# Fitting a minibinder to flavodoxin

The starting design is an 80-residue helical minibinder that lays its second and fourth helices against a flavodoxin from Burkholderiaceae. Nothing here has been made or tested: all structures and binding effects are predictions.

Target sequence: MYAGKVLVVFYSRTGMTRRAASALAEMLHADVEEIVVTRDRAGPFGYLRSLVEAINLKPAEIVAAKRDPAAYDLVVIGSPVWAGCVSSPVRAYLVANQRRLPRVAFFCSFAQRGADSALTQMRMLARKSPLAECHVTPRETLHGDASPILAAFAERATRRLAEAVATTAAR

Starting binder: SFDWDRVRRLLDSGDPRSILRALTLLADEFLETEDPEEMEELYRRAEDAAERVFETDDEEARERAREIRDALREAYRELQ

Co-folded model of the target and the binder:
């Protein structure tokens, strides 16, 4: 198992992304940063706000992160998918920290379509090619079917991180 | 203040994605207004904008409009 310093950063409105992030953090022995929004996202108004912000490609107002991503070897970033878009809180995090990100990996939680489009947005916002990507559904997460998907993602990310570190050290 | 002229130009464009943008601008202002009469007008105009998107042949734009319209209706119902 790779012993590098890993951070899992995520936003979750309903808890599905949080469950996936928590499982990943355990697998990776990672520190955790949950992105905190300043405006209420609960209920029908919160959902409408979240949806409209995502479609308009608008970053949410978020509380400053407590953990510095530059202090880690790998930052794993997770987002719900809204209307084929990365969530507005994760957009805000990526914009605010893009110059401080080390190597990255992405995951998202989606109910329908749009995981690939959201992951593309995350790549553009991070300005980096991720070491690994995956997506899971809320159903898979609730029923335990996400565990093999997340485990395979974690294995790919740590293997590729070790390869990247070895290549950089040989120079 | 809210830029109704921009919304009108987007609605009049005939472009499904521009009409969808008008819908999102109306929904955004609906979320921020504190005036019940303005909220009612924004709701009605957003419903009309969504209907215009539904009349286009852009499947993706129609799907987004349906999502916004359904969420807007749920939010509006909570206030009644």
């Amino acid at each position: 198992m790779y012993a590098g310093k890993v951070l899992v950063v995520f936003y979750s409105r309903t808890g599905m992304t949080r469950r996936a992030a928590s499982a990943l953090a355990e697998m990776l022995h990672a520190d955790v940063e949950e992105i905190v929004v300043t405006r209420d996202r609960a209920g029908p108004f919160g959902y409408l706000r979240s949806l409209v912000e995502a479609i308009n490609l608008k970053p949410a107002e978020i509380v400053a992160a407590k953990r510095d991503p530059a202090a880690y070897d790998l930052v794993v970033i997770g987002s719900p998918v809204w209307a084929g878009c990365v969530s507005s809180p994760v957009r805000a995090y990526l914009v605010a920290n893009q110059r401080r990100l080390p190597r990255v990996a992405f995951f998202c939680s989606f109910a329908q379509r749009g995981a690939d489009s959201a992951l593309t947005q995350m790549r553009m916002l991070a300005r980096k090619s991720p070491l690994a990507e995956c997506h899971v559904t809320p159903r898979e997460t609730l029923h335990g079917d996400a565990s093999p998907i997340l485990a395979a993602f974690a294995e790919r990310a740590t293997r590729r991180l070790a390869e990247a570190v070895a290549t950089t050290a040989a120079r | 203040s809210f830029d109704w002229d921009r919304v009108r130009r987007l609605l009049d464009s005939g472009d499904p994605r521009s009409i969808l943008r008008a819908l999102t601008l109306l929904a955004d202002e609906f979320l921020e207004t504190e005036d019940p009469e303005e909220m009612e007008e924004l709701y009605r105009r957003a419903e009309d904008a969504a209907e215009r998107v539904f009349e286009t042949d852009d499947e993706e734009a129609r799907e987004r409009a349906r999502e916004i319209r359904d969420a807007l209706r749920e939010a509006y119902r909570e206030l009644q």

The binder covers a largely hydrophobic helical stretch of the target, from Pro44 to Asn56, and reaches the target's Arg39, Ala83 and Arg113 nearby. Each variant is made from, and compared with, the best design so far, called the template.

## 1. T24S/E78M

Binder Thr24 hydrogen-bonds to target Asn56, and binder Glu78 rests on target Pro44. The predicted interface for T24S/E78M is about as good as the template's, so the template stays. Both contacts survive, probably because serine keeps a hydroxyl and methionine offers a similar carbon chain.

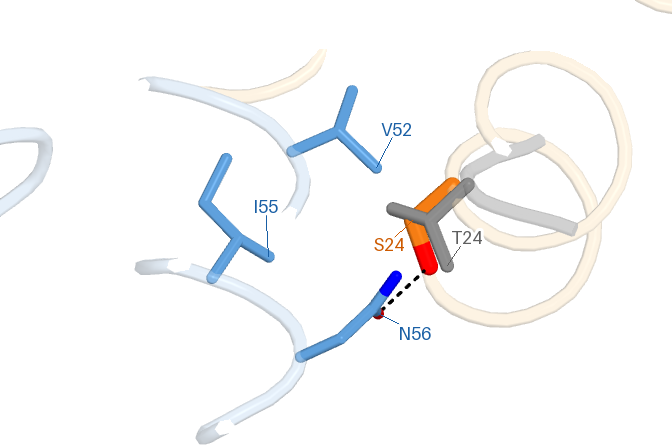
T24S, with the old side chain gray, the new one orange, and target Val52, Ile55 and Asn56 blue. Each close-up shows one of several predicted models, with close polar atoms joined by dashes; the text goes by what most predictions agree on, which may be fewer bonds.

## 2. L31F/E32V

On binder helix 2, Leu31 nestles among target Phe45, Leu48 and Arg49, while its neighbor Glu32 forms a salt bridge with target Arg39. Taken together, the substitutions appear to disfavor modelled binding strongly and are dropped. No reliable pose emerges, so crowding by the ring and loss of the charge pair are only possible explanations.

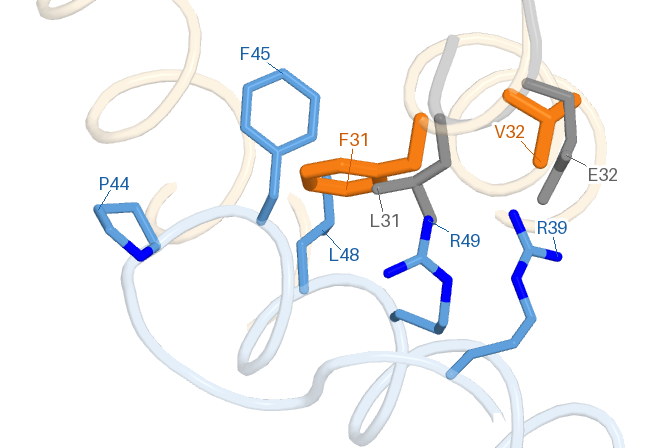
L31F/E32V laid onto the template's pose, near target Arg39, Phe45, Leu48 and Arg49.

## 3. A71V/A75Y

On binder helix 4, Ala71 meets target Tyr47 and Leu48, while Ala75 meets target Pro44 and Phe45. Enlarging both is predicted to weaken binding greatly, and the alanines stay. The binder cannot be placed with confidence. Small side chains may be what lets this helix approach closely.

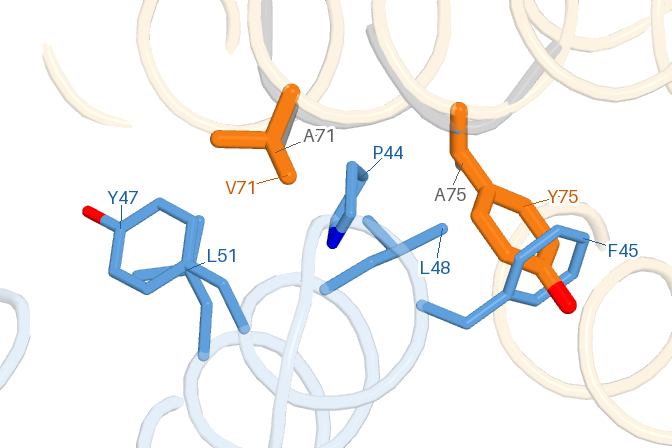
A71V/A75Y laid onto the template's pose, near target Pro44, Phe45, Tyr47 and Leu48.

## 4. L31V/A75H

Binder Leu31 and Ala75 reach target Phe45 from different helices. The computed interface for L31V/A75H is far worse than the template's, and the pair is discarded. The pose is uncertain: valine may be too short, histidine too bulky, or both.

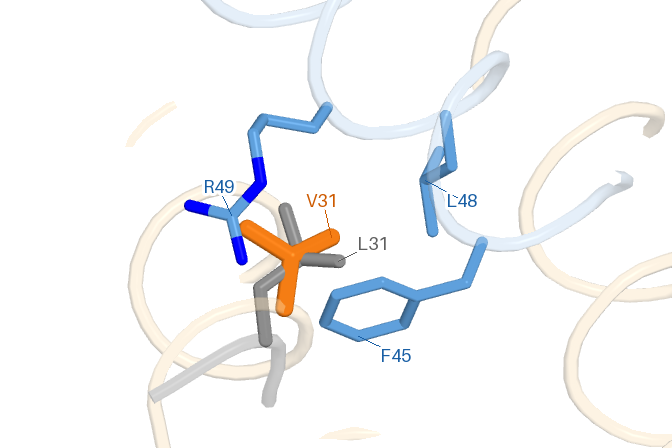
L31V beside target Phe45, Leu48 and Arg49.

## 5. L31K/E78R

Positive charges replace binder Leu31, beside target Phe45, Leu48 and Arg49, and binder Glu78, beside target Pro44. As a pair, they appear to disfavor predicted binding heavily and are not kept. There is no dependable pose, but lysine plausibly suits neither the hydrophobic patch nor the neighboring target arginine.

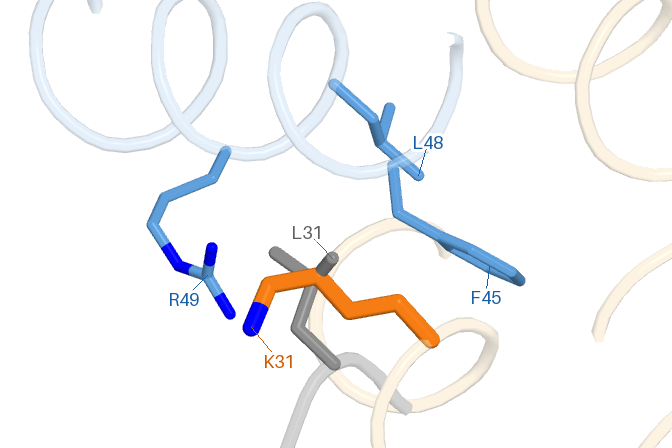
L31K beside target Phe45, Leu48 and Arg49.

## 6. S1H/E41R

Neither Ser1, at the binder's amino terminus, nor Glu41, on its third helix, touches the target consistently. S1H/E41R is expected to leave binding about as it is, and the template stands. The new residues also lack steady contacts, which probably explains the result.

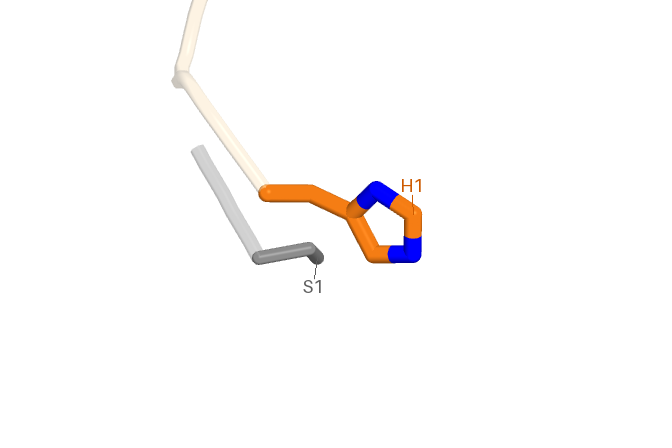
S1H, with no target residue close enough to draw.

## 7. E63D/I68V

On binder helix 4, Glu63 forms a salt bridge with target Arg113, and Ile68 leans on target Ile55. The predicted interface for E63D/I68V is better, and this variant becomes the template.

Binder Asp63 keeps the bridge and also lies against Arg113, while binder Val68 grazes target Leu48, Leu51 and Ile55. Binder Thr24 and Glu67 gain contacts with target Ile55 and Ala83, respectively. Each substitution removes one carbon while preserving chemical character, which may let the helices settle closer, though neither can be credited alone.

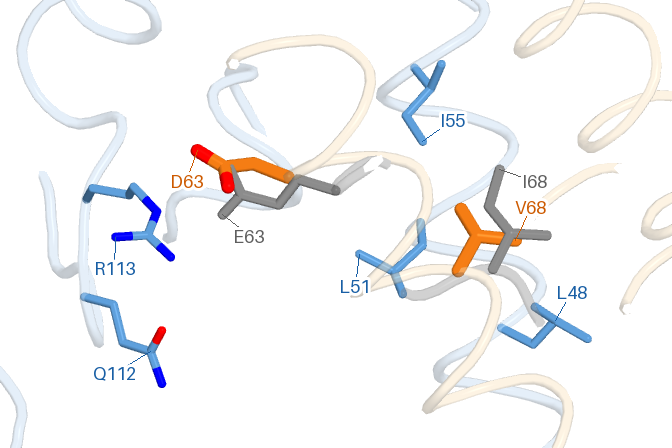
E63D/I68V with target Leu48, Leu51, Ile55, Gln112 and Arg113.

## 8. L72R/A75Y

Binder Leu72 touches target Leu48, and binder Ala75 sits against target Pro44 and Phe45. Together, the substitutions appear to disfavor computed binding sharply and are dropped. No trustworthy pose results. A charge in a hydrophobic contact may be costly, and tyrosine may again overfill position 75.

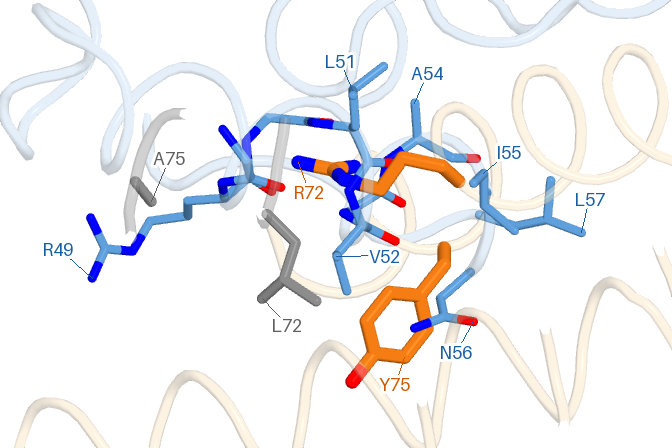
L72R/A75Y laid onto the template's pose, with target residues Leu48 through Leu57.

## 9. R21H/E32D

In the current template, binder Arg21 hydrogen-bonds to target Asn56, and binder Glu32 only brushes target Arg39 and Arg49. R21H/E32D is predicted to leave binding much the same and is not adopted. His21 and Asp32 make faint contacts with target Asn56 and Arg49, respectively, suggesting that the original polar contacts add little.

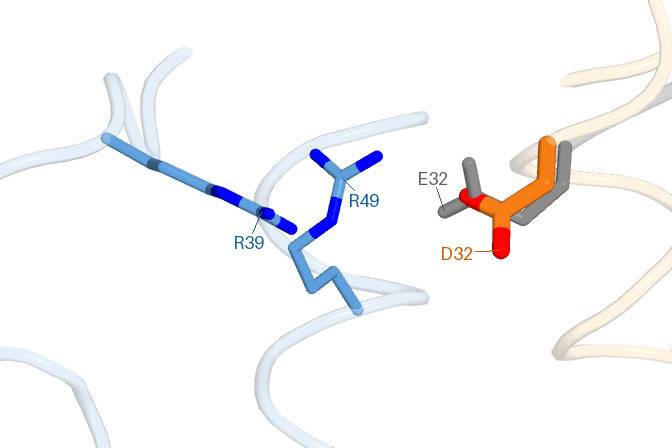
E32D near target Arg39 and Arg49.

## 10. F30M/L72W

Binder Phe30 covers target Phe45 and Leu48, and binder Leu72 also meets Leu48. The modelled interface for F30M/L72W is worse, so the template is retained. Trp72 still reaches target Leu48, but Met30 has no lasting target contact. Lost aromatic packing is one plausible cause, and tryptophan's bulk is another.

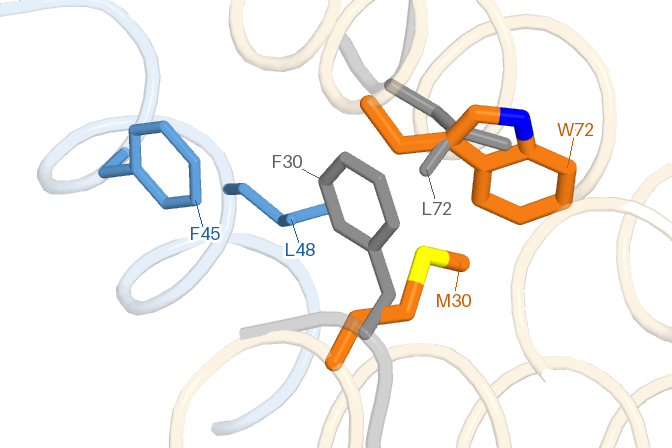
F30M/L72W with target Phe45 and Leu48.

## 11. L20M/D63Q

Binder Leu20 skims target Ile55, and binder Asp63 pairs with target Arg113. Taken together, the substitutions appear neutral for predicted binding and are set aside. Met20 keeps the light touch, Gln63 hydrogen-bonds to target Gln112, and binder Val68 settles against target Leu51. These contacts may offset the lost salt bridge.

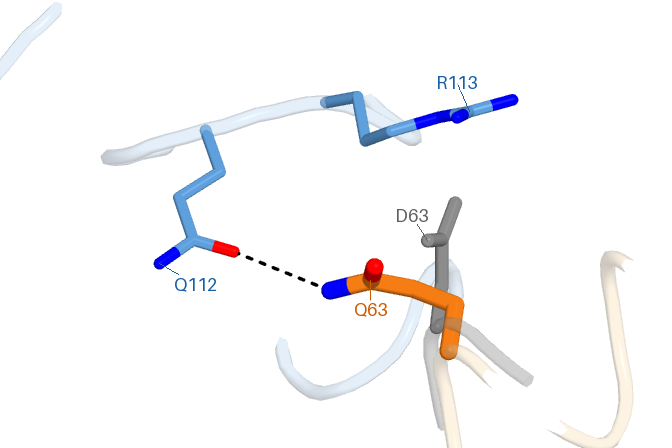
D63Q beside target Gln112 and Arg113.

## 12. F30M/L31Y

Binder Phe30 and Leu31 both engage target Phe45 and Leu48. F30M/L31Y is predicted to weaken binding and is discarded. Met30 only grazes target Phe45, Tyr31 lies against target Phe45 and Arg49, and neither holds Leu48. Binder Ala27 picks up that leucine, while binder Thr24 trades its hydrogen bond to target Asn56 for contact with Val52. This rearrangement seems a poor replacement for the original packing.

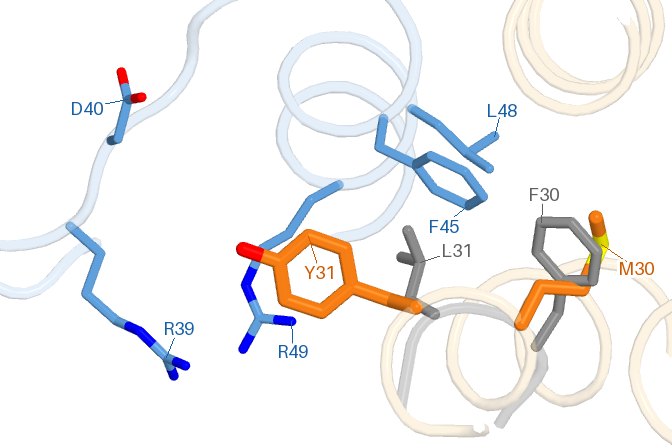
F30M/L31Y near target Phe45, Leu48 and Arg49.

## 13. F30I/E74I

Binder Phe30 contacts target Phe45 and Leu48, and binder Glu74 rests on target Pro44. The computed interface for F30I/E74I roughly equals that of the template, which stays. Ile30 hardly reaches target Phe45, Ile74 keeps the proline contact, and binder Glu67 and Val68 close onto target Leu51. The ring at position 30 thus seems replaceable, perhaps when other packing compensates.

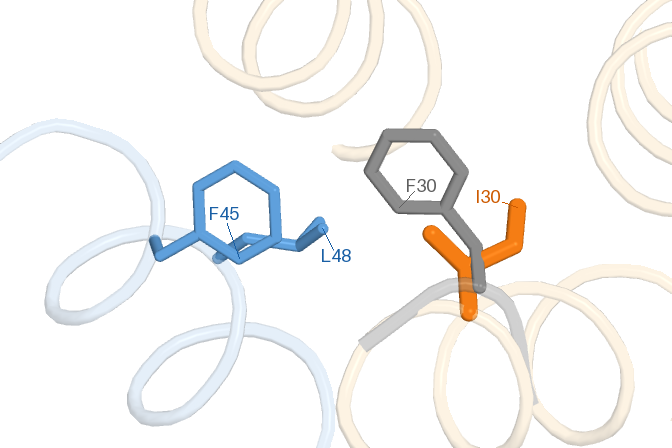
F30I with target Phe45 and Leu48.

## 14. D28N/E32G

Binder Asp28 lies against target Val52, and binder Glu32 lightly touches target Arg39 and Arg49. Removing both charges appears neutral for modelled binding, so the template is unchanged. Asn28 still meets target Val52, Gly32 makes no steady contact, and binder Met39 reaches target Phe45. Neither charge seems essential.

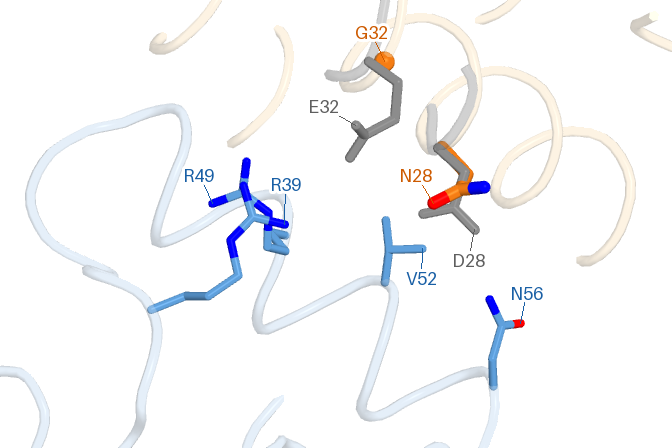
D28N/E32G with target Arg39, Arg49, Val52 and Asn56.

## 15. E74R/A75S

Binder Glu74 and Ala75 both touch target Pro44, and the alanine also meets target Phe45. E74R/A75S is expected to leave binding largely unchanged and is not carried forward. Arg74 brushes target Pro44 and Tyr47, while binder Glu67 and Val68 gain packing against target Leu51. Ser75 keeps alanine's contacts and hydrogen-bonds to the Pro44 backbone. Serine is probably small enough to fit where tyrosine and histidine may not.

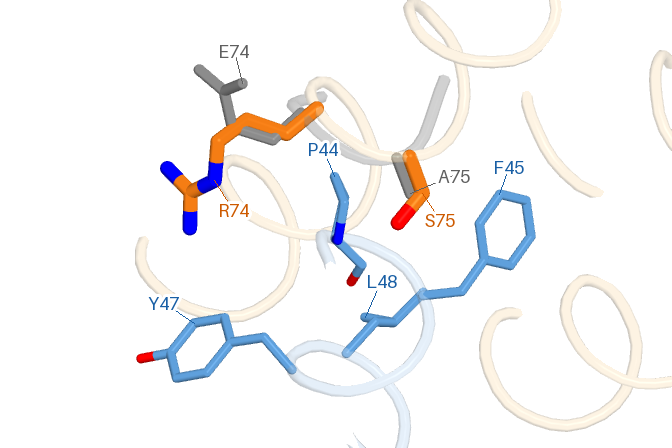
E74R/A75S with target Pro44, Phe45, Tyr47 and Leu48.

## 16. T24V/L79A

Binder Thr24 touches target Ile55 and hydrogen-bonds to Asn56, while binder Leu79 rests on target Phe45. The predicted interface for T24V/L79A is better, and this variant becomes the template.

Val24 loses the hydrogen bond but keeps target Ile55, and Ala79 still reaches target Phe45. Binder Glu67 gains a hydrogen bond to target Tyr47 and contact with Leu51, while binder Arg64 leaves target Ile55. A methyl in place of a hydroxyl may suit the isoleucine, and a smaller residue 79 may let helix 4 shift, but the effects cannot be separated.

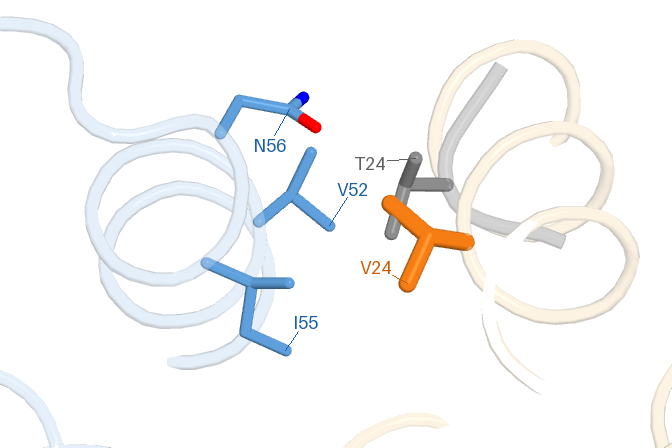
T24V beside target Val52, Ile55 and Asn56.

## What this target wants

The best design carries T24V/E63D/I68V/L79A. It is predicted to bind far better than the starting design, with a confidently modelled interface.

Final binder: SFDWDRVRRLLDSGDPRSILRALVLLADEFLETEDPEEMEELYRRAEDAAERVFETDDEEARDRAREVRDALREAYREAQ

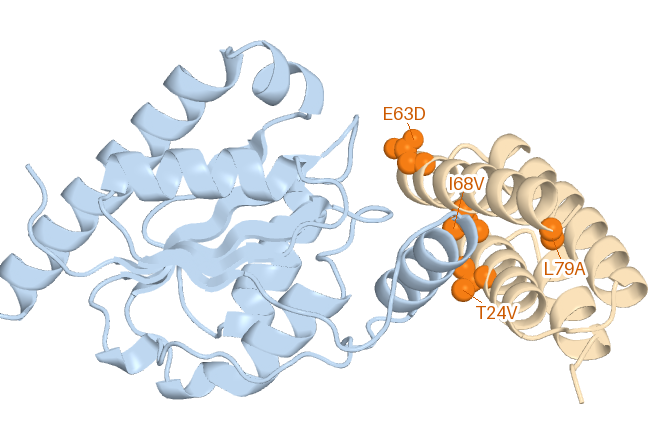
The final complex, with the target pale blue, the binder pale orange and side chains that differ from the start as orange spheres.

The predictions favor hydrophobic cover for target Phe45 and Leu48, supplied by binder Phe30, Leu31 and Leu72, with binder Val24 against target Ile55. Every variant altering Leu31 or Leu72 fares worse, although each carries a second substitution. Position 30 tolerates isoleucine, while both methionine variants lose ground.

Along binder helix 4, the predictions favor compact residues: Val68, Ala71, alanine or serine at 75, and Ala79. Polar contacts complete the interface, with binder Glu59 and Asp63 pairing with target Arg113, and binder Arg64 and Glu67 hydrogen-bonding to the backbone of target Ala83. Binder positions 28, 32, 74 and 78 appear more forgiving. The changes to avoid are rings at 75, and positive charges or bulky aromatics at 31 and 72.